# Side-chain swaps in a minibinder for serine acetyltransferase

The target is serine acetyltransferase from Bacteroides caccae.

Target sequence: MIRNREDLRFYLKEDMSQYSLSFWKYIAYLIYGFENAYILKYLRLLRYCEYHYNCHHKIRFHLYNIRRQHLGLKLNIDIPLNVCGYGLRIRHLSGGGGILLNARKIGNYCSFNSGVLLGNKDDNSKKPILGERVSFGPSAKAFGDIVIEDDVFVAPGAIVTKSVSKSQIVGGIPAKLLKNK

Starting binder sequence: MSEKKKKLLAEFLEIFKQFIEEMKKLKGSVDPNEWPYVVEDATEHAETASEQELREAIAYFQELLEELRAANS

A model of the two together, with the target as the first chain:
Amino acid sequence: MIRNREDLRFYLKEDMSQYSLSFWKYIAYLIYGFENAYILKYLRLLRYCEYHYNCHHKIRFHLYNIRRQHLGLKLNIDIPLNVCGYGLRIRHLSGGGGILLNARKIGNYCSFNSGVLLGNKDDNSKKPILGERVSFGPSAKAFGDIVIEDDVFVAPGAIVTKSVSKSQIVGGIPAKLLKNK
Amino acid sequence: MSEKKKKLLAEFLEIFKQFIEEMKKLKGSVDPNEWPYVVEDATEHAETASEQELREAIAYFQELLEELRAANS
């Protein structure tokens, strides 16, 4: 959780590190119109929103949040505040139906491809919990009060409705164990 | 802020402004509604950057500007 300026700098640095871009390349890529730069712009807005929200900077939070929401509509990304750990990697937006990360908690260094949906099943309190370094392939989905443990890979197109043990690769509808890492 | 860093910052901002002006000649390069935010992000970062990072940024955008001007000529 981002609670001060040092946390904010750390989260921004770790998120950017997942894209192999320096800050100046990020700026140039925004100007060139590259997808990865626009994804990073959204993530930076998300982190500034978390910082100002958690520090009770009401005016600055609202200004950043307006920008985040408008960009989110353009990119079809919806990530709630204070859910995702640092080093968040959104791999692609093209080819998918958007990204919604409506989870209770997501650990550090998680990766999500286009069309990933995390959500509740029957009750808003029944949302997935993801550990560290969890990766979702394109169009993979997870629903309900489940725990997806560290180092799990969810194969493209899979629908996860039951908890997944650490270091497993799961796939299919409903998702089942394909192999252990 | 040192006088050396102030001079580096001023040099960077001028090169970056010229780069933005050349990019605007390419229709559709950046959404006009997004230009103020791109400039804001770059300026805020440059104001807190190290002298070494500013020198690297100057060199990087100067190279891009030269390439862009050749392409627009």
């Amino acid at each position: 959780m981002i609670r001060n300026r040092e946390d904010l700098r750390f989260y921004l640095k770790e998120d950017m590190s997942q894209y192999s871009l320096s800050f100046w390349k990020y700026i140039a890529y925004l100007i060139y119109g590259f997808e990865n730069a626009y994804i990073l712009k959204y993530l930076r807005l998300l982190r500034y929103c978390e910082y100002h929200y958690n520090c009770h900077h009401k005016i600055r939070f609202h200004l950043y949040n307006i920008r985040r929401q408008h960009l989110g509509l353009k990119l079809n990304i919806d990530i709630p505040l204070n859910v995702c750990g640092y080093g968040l990697r959104i791999r692609h937006l093209s080819g998918g139906g958007g990204i919604l990360l409506n989870a209770r908690k997501i650990g550090n260094y998680c990766s999500f491809n286009s069309g990933v949906l995390l959500g509740n099943k029957d009750d808003n309190s029944k949302k997935p919990i993801l550990g560290e370094r969890v990766s979702f392939g394109p169009s993979a989905k997870a629903f309900g009060d489940i725990v997806i443990e560290d180092d799990v890979f969810v194969a493209p197109g899979a629908i996860v409705t039951k908890s997944v043990s650490k270091s497993q690769i799961v796939g299919g509808i409903p998702a089942k164990l394909l192999k252990n890492k | 802020m040192s006088e050396k860093k102030k001079k580096l910052l001023a040099e960077f901002l001028e090169i970056f402004k010229q780069f933005i002006e050349e990019m605007k000649k390419l229709k559709g390069s950046v959404d006009p509604n997004e230009w103020p935010y791109v400039v804001e992000d770059a300026t805020e970062h440059a104001e807190t950057a190290s002298e070494q990072e500013l020198r690297e940024a100057i060199a990087y955008f100067q190279e891009l500007l030269e390439e862009l001007r050749a392409a627009n000529s």

Nothing here is measured at the bench: every structure and every change in binding is a computer prediction.

## The binder's helices and the target's Phe23 to Tyr32 stretch

The first candidate puts methionine in place of Leu64, a residue on the binder's third helix that only grazes the target's Ala28 and Tyr32. Introduced into the template, meaning the best design so far, the swap produces essentially no change in predicted binding. Met64 sits more snugly against both residues, and the binder's Asp41 gains a salt bridge to the target's Arg44. The added contact brings no clear benefit, so the starting design remains the template.

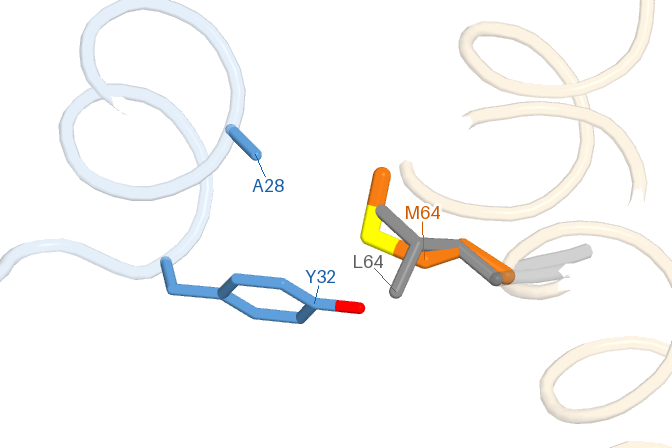
Methionine (orange) in place of the binder's Leu64 (gray), with the target's Ala28 and Tyr32 in blue. Throughout, dashed lines are the polar contacts of just the one model drawn; the text counts only contacts that most of the models share.

Next come two swaps on the second helix: tyrosine in place of Glu34, which brushes the target's Lys74, and glutamate in place of His45, which rests against the target's Phe23 and Trp24. According to the prediction, this variant binds worse than the template. It cannot be placed reliably on the target. A negative charge may be a poor substitute for a ring beside two aromatic residues, but either swap could be responsible.

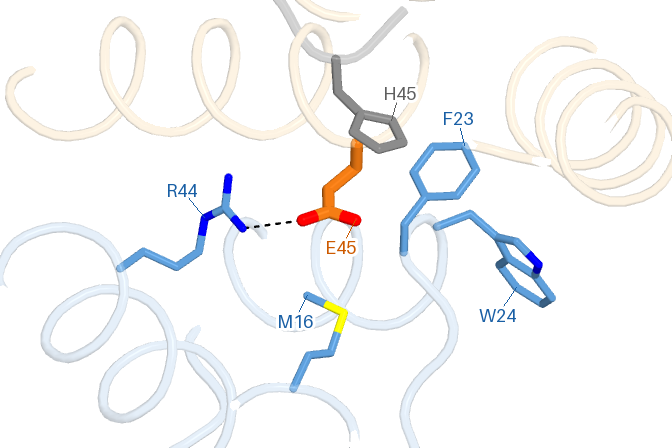
Glutamate in place of His45, with the target's Met16, Phe23, Trp24 and Arg44.

Another candidate has arginine in place of Tyr37, which leans on the target's Arg67, and aspartate in place of Ala57, which touches the target's Trp24. With the template as reference, predicted affinity decreases sharply. No dependable structure of the complex emerges. Both swaps are plausible culprits, since one could bring positive charges together and the other could bury a carboxylate against a largely nonpolar ring.

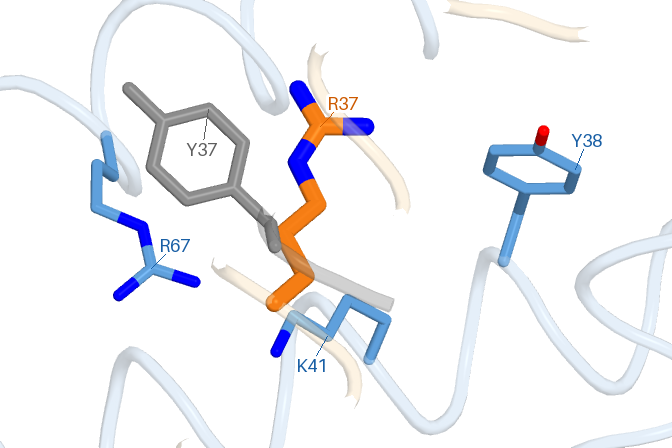
Arginine in place of Tyr37, with the target's Tyr38, Lys41 and Arg67.

On the third helix, aspartate goes in place of Tyr60 and isoleucine in place of Phe61. The tyrosine lies against the target's Trp24, Lys25 and Ala28, and the phenylalanine against its Trp24 and Ile27. Introduced into the template, the pair produces a loss in predicted binding. The binder's position becomes uncertain, perhaps because removing neighboring rings takes away much of the surface that holds the target's Trp24.

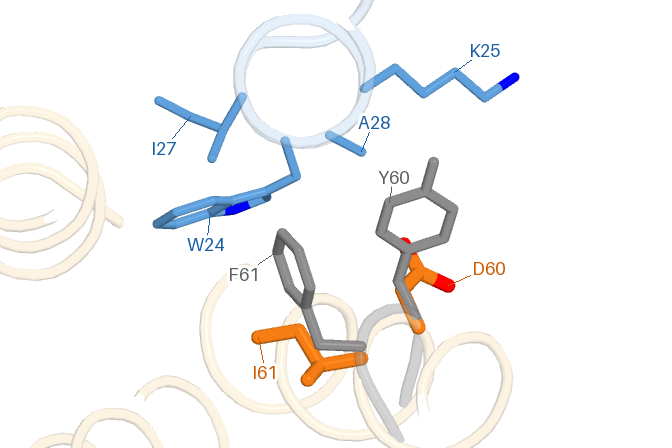
Aspartate in place of Tyr60 and isoleucine in place of Phe61, laid onto the template's pose beside the target's Trp24, Lys25, Ile27 and Ala28.

A single swap, leucine in place of Phe61, changes the same contact with the target's Trp24 and Ile27. The variant is predicted to bind worse than the template, and its placement is unreliable. Because leucine is also hydrophobic, the result suggests that this position needs the size or flat face of the ring.

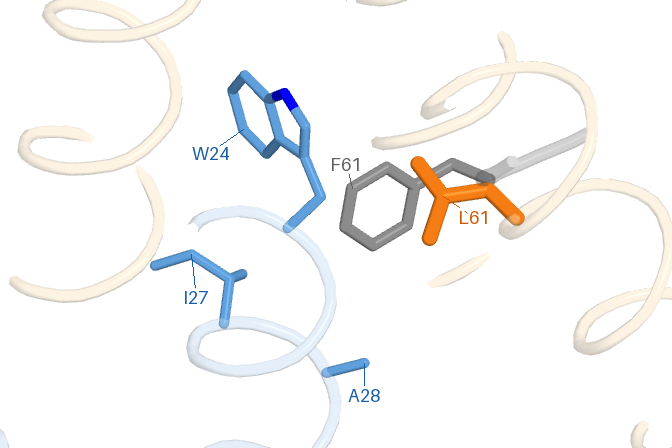
Leucine in place of Phe61, with the target's Trp24, Ile27 and Ala28.

Two turns back along that helix, leucine goes in place of Glu53, which makes only glancing contact with the target's Trp24. Computed affinity decreases relative to the template. There is no trustworthy arrangement of contacts to explain why, but a nearby tryptophan is evidently not reason enough to make a position hydrophobic.

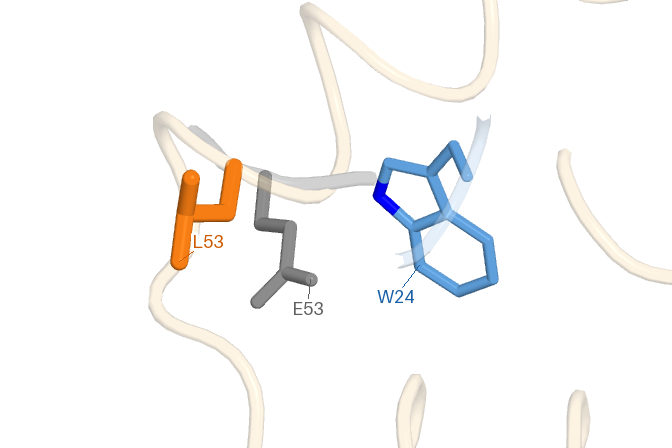
Leucine in place of Glu53, with the target's Trp24.

## The binder's loop and the helices on either side

This candidate carries methionine in place of Phe19, a first-helix residue that touches the target's Ile31, and proline in place of Asp31, a loop residue salt-bridged to the target's Lys74. Together they produce a loss in predicted binding against the template. The complex is too uncertain to read contacts from. Proline cannot form the salt bridge and may constrain the loop, though its effect is not separated from the methionine's.

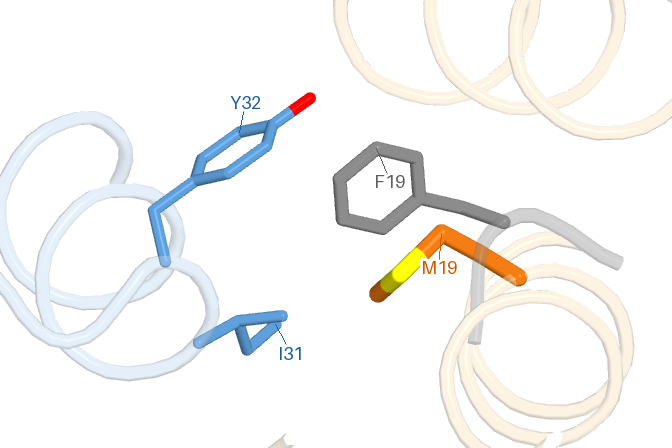
Methionine in place of Phe19, with the target's Ile31 and Tyr32.

With the starting design still the template, valine goes in place of Glu34, the residue that brushes the target's Lys74. According to the prediction, this variant binds far better. Val34 settles against the target's Leu30, so a compact nonpolar side chain probably suits this spot better than a long charged one.

Other contacts move too. The binder's Tyr37 leaves the target's Arg67 for its Lys41, while the binder's Glu40 gains a salt bridge to that lysine and its Asp41 meets the target's Tyr26. The binder's Phe16 and Val30 lose touch with the target's Ile31. This candidate becomes the template.

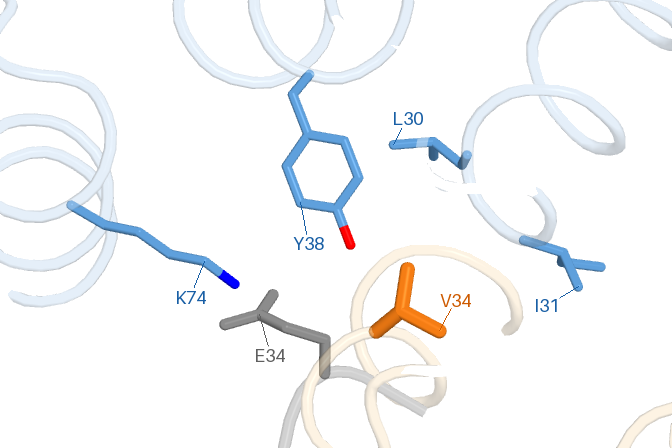
Valine in place of Glu34, with the target's Leu30, Ile31, Tyr38 and Lys74.

Methionine in place of Phe19 now returns, alongside glycine in place of Tyr37. The phenylalanine contacts the target's Ile31, and the tyrosine its Lys41 and Leu71. With the Val34 template as reference, predicted affinity increases greatly. Met19 keeps the isoleucine contact, and the backbone of Gly37 hydrogen-bonds to the target's Lys41.

The binder's Phe16, Val38 and Glu40 pick up contacts with the target's Ile31, Ile27 and Tyr48, respectively, as its Trp35, Ala42 and Glu44 give up theirs with those same residues. Removing the bulky tyrosine may let the second helix sit closer, but neither swap is tested alone. Both join Val34 in the template.

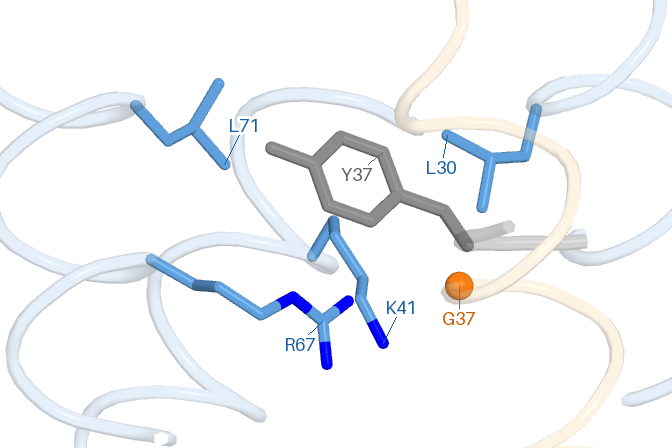
Glycine in place of Tyr37, with the target's Leu30, Lys41, Arg67 and Leu71.

## The target's Trp24 and its basic residues

The next swap is leucine in place of Ala57, whose methyl group meets the target's Trp24. Introduced into the template, it produces a large loss in predicted binding. Leu57 still touches the tryptophan, but the binder shifts. Its Phe16, Met23 and Val38 lose contacts with the target's Ile31, Tyr32 and Ile27, while its loop gains contacts with the target's Ile31 and Tyr38. There seems to be room only for a small side chain here, which would also fit the earlier aspartate result.

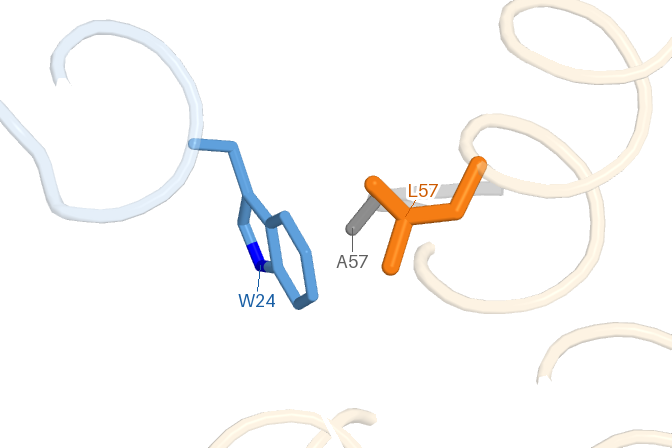
Leucine in place of Ala57, with the target's Trp24.

Aspartate in place of Glu47 shortens an acidic side chain that just reaches the target's Arg9. The variant is predicted to bind about as well as the template. Asp47 forms salt bridges with the target's Arg5 and Arg9, but such pairs may gain little over contact with water. The template keeps its glutamate.

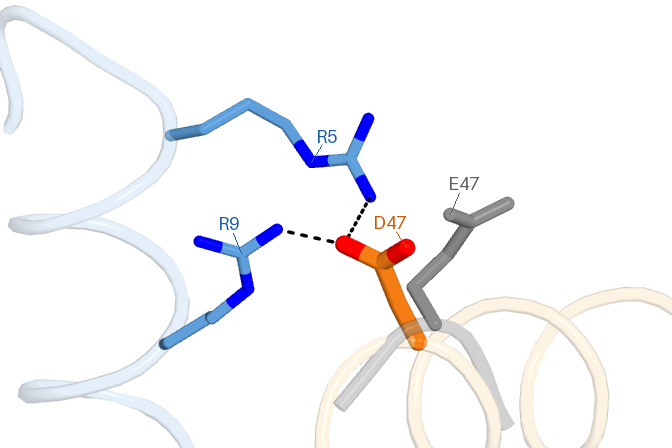
Aspartate in place of Glu47, with the target's Arg5 and Arg9.

That same swap is then paired with arginine in place of Glu40, which forms salt bridges with the target's Lys41 and Arg67 and lies against its Tyr48. Modelled affinity decreases relative to the template. Arg40 touches the target's Tyr48 and Tyr64 but brings a positive charge close to its Arg67, and the binder's Asp47 has no steady partner.

The binder's Asn33 gains a backbone hydrogen bond to the target's Lys41, while its Asp31 and Asp41 lose their salt bridges to the target's lysines. Since Asp47 alone makes little difference, the charge reversal is the likely cause.

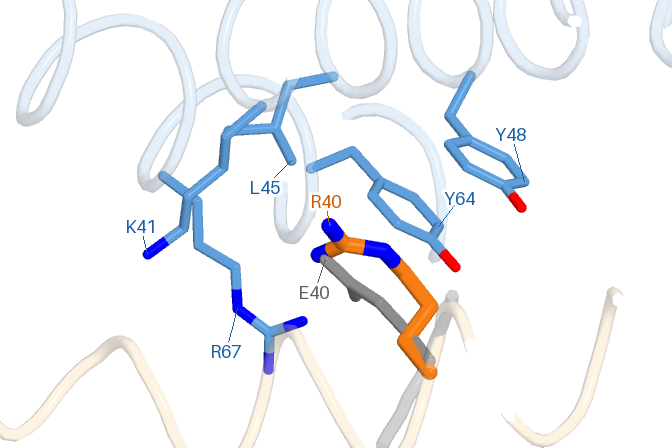
Arginine in place of Glu40, with the target's Lys41, Leu45, Tyr48, Tyr64 and Arg67.

Serine in place of Ala42 adds a hydroxyl to a side chain resting on the target's Trp24. In the template, this produces a large loss in computed binding. Ser42 keeps the contact, but the binder's Phe16 and Met23 let go of the target's Ile31, which meets the binder's Val30 and Trp35 instead. The methionine also leaves the target's Tyr32. A polar group is probably costly in this snug nonpolar spot, and it may disturb the fit farther away.

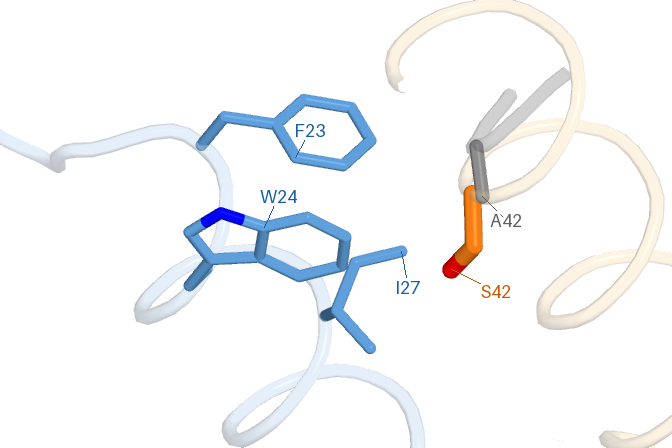
Serine in place of Ala42, with the target's Phe23, Trp24 and Ile27.

## Along the target's surface from Tyr32 back to Phe23

Here alanine goes in place of Met23, which spans the target's Ile31 and Tyr32, and glutamate in place of Pro36, which skims its Arg67. According to the prediction, the variant binds far worse than the template. Ala23 reaches only the isoleucine. Glu36 contacts the arginine and makes a backbone hydrogen bond to the target's Lys41, but the binder's Glu40 loses its salt bridge to that lysine. Lost nonpolar reach and a disturbed charge network could both contribute.

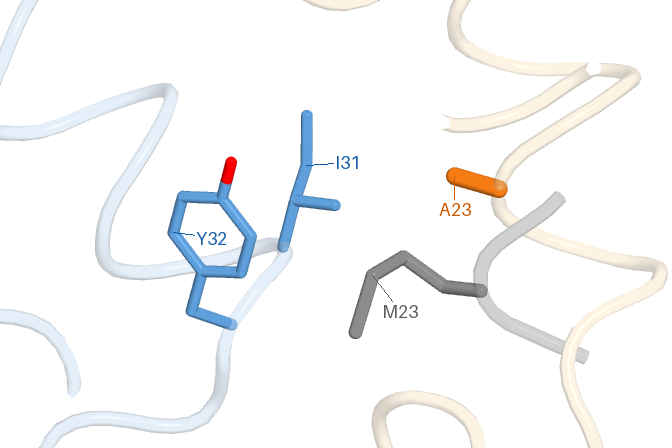
Alanine in place of Met23, with the target's Ile31 and Tyr32.

The following candidate has tyrosine in place of Val34, which in the current template only lightly touches the target's Leu30, Ile31 and Tyr38. Against that reference, predicted affinity decreases steeply. Tyr34 presses against the target's Ile31 and Tyr38 and hydrogen-bonds to the latter, while the binder's Glu40 loses contact with the target's Tyr48. These contacts do not explain so large a drop, though the ring may simply be too bulky for the site.

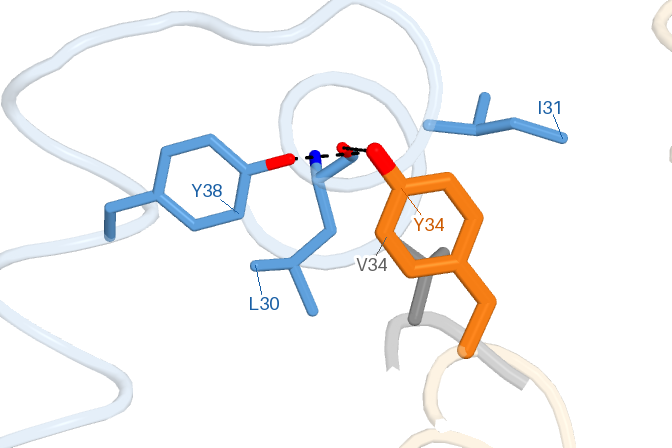
Tyrosine in place of Val34, with the target's Leu30, Ile31 and Tyr38.

Methionine next goes in place of both Asp41 and Phe61. The aspartate touches the target's Phe23, hydrogen-bonds to its Tyr26 and Tyr48, and forms salt bridges with its Lys41 and Arg44. The phenylalanine covers the target's Trp24, Ile27 and Ala28. Introduced into the template, the swaps produce a large loss in predicted binding.

Met41 retains only the target's Phe23 and Tyr26, and Met61 only its Ala28. The binder's Asp31 and Glu40 also lose salt bridges. Giving up a polar network and an aromatic contact probably explains the drop, in unknown proportions.

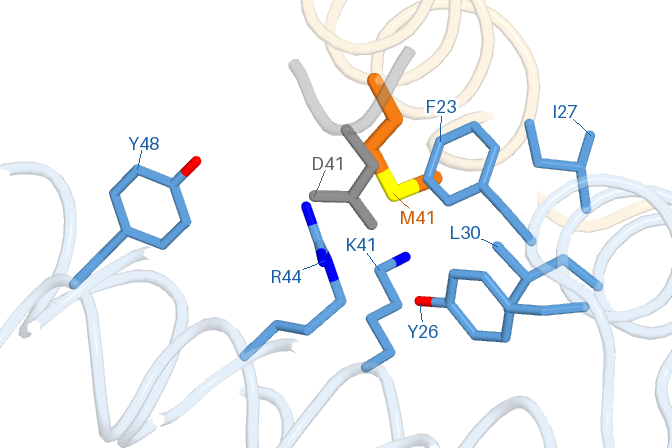
Methionine in place of Asp41, with target residues including Phe23, Tyr26, Lys41, Arg44 and Tyr48.

Another pairing puts tryptophan in place of both Phe12 and Leu54, each of which contacts the target's Trp24. This variant is predicted to bind worse than the template. Both new rings keep that contact, and the binder's Trp12 also reaches the target's Ile27. The contacts offer no clear reason for the loss, although crowding is possible.

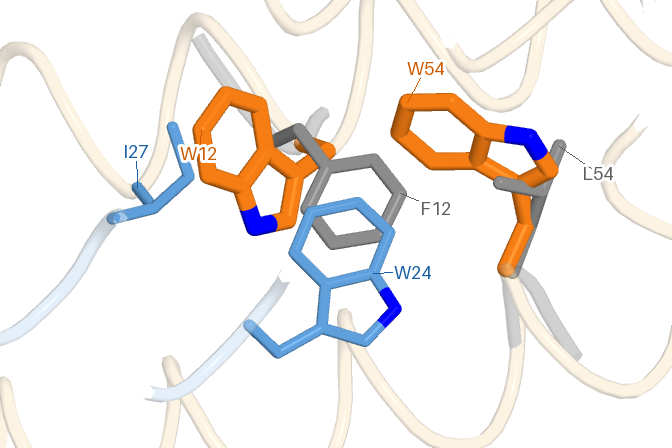
Tryptophan in place of Phe12 and Leu54, with the target's Trp24 and Ile27.

## The whole interface

The best design in the series has methionine in place of Phe19, valine in place of Glu34 and glycine in place of Tyr37. It is predicted to bind far better than the starting design, and its interface is modelled with confidence.

Final binder sequence: MSEKKKKLLAEFLEIFKQMIEEMKKLKGSVDPNVWPGVVEDATEHAETASEQELREAIAYFQELLEELRAANS

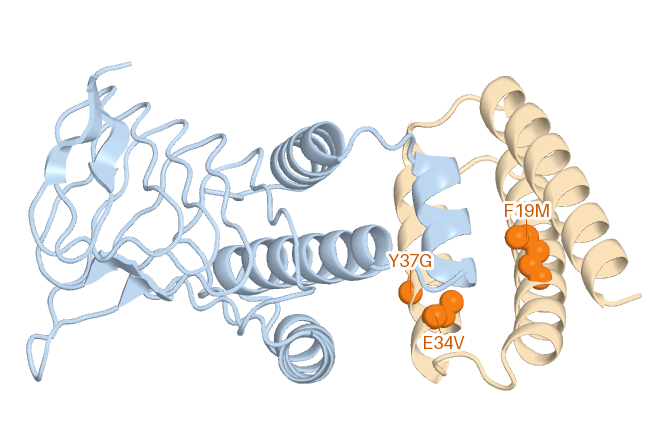
The final complex, with the target in pale blue, the binder in pale orange and the side chains that differ from the start as orange spheres.

The predictions favor a closely fitted nonpolar cradle for the target's Trp24, built from the binder's Phe12, Ala42, His45, Leu54, Ala57 and Phe61. Alanine is preferred at binder positions 42 and 57, and an aromatic ring at 61. The binder's Phe16, Met19, Met23 and Val38 extend this hydrophobic cover across the target's Ile27, Ile31 and Tyr32.

They also favor acidic side chains facing the target's basic residues, chiefly the binder's Glu40 and Asp41 opposite the target's Lys41, Arg44 and Arg67. The binder's Asp31 and Glu44 supply further salt bridges. Early in the second helix, compact residues do best: valine at 34 and, on the evidence of a paired swap with Met19, glycine at 37.

The changes to avoid, by these predictions, are extra bulk or polarity in the tryptophan cradle, leucine in place of the binder's Glu53, a large ring at binder position 34 and a positive charge at 40. Added contacts alone do not reliably improve predicted binding, and this target appears to reward side chains whose size and charge match the space it offers.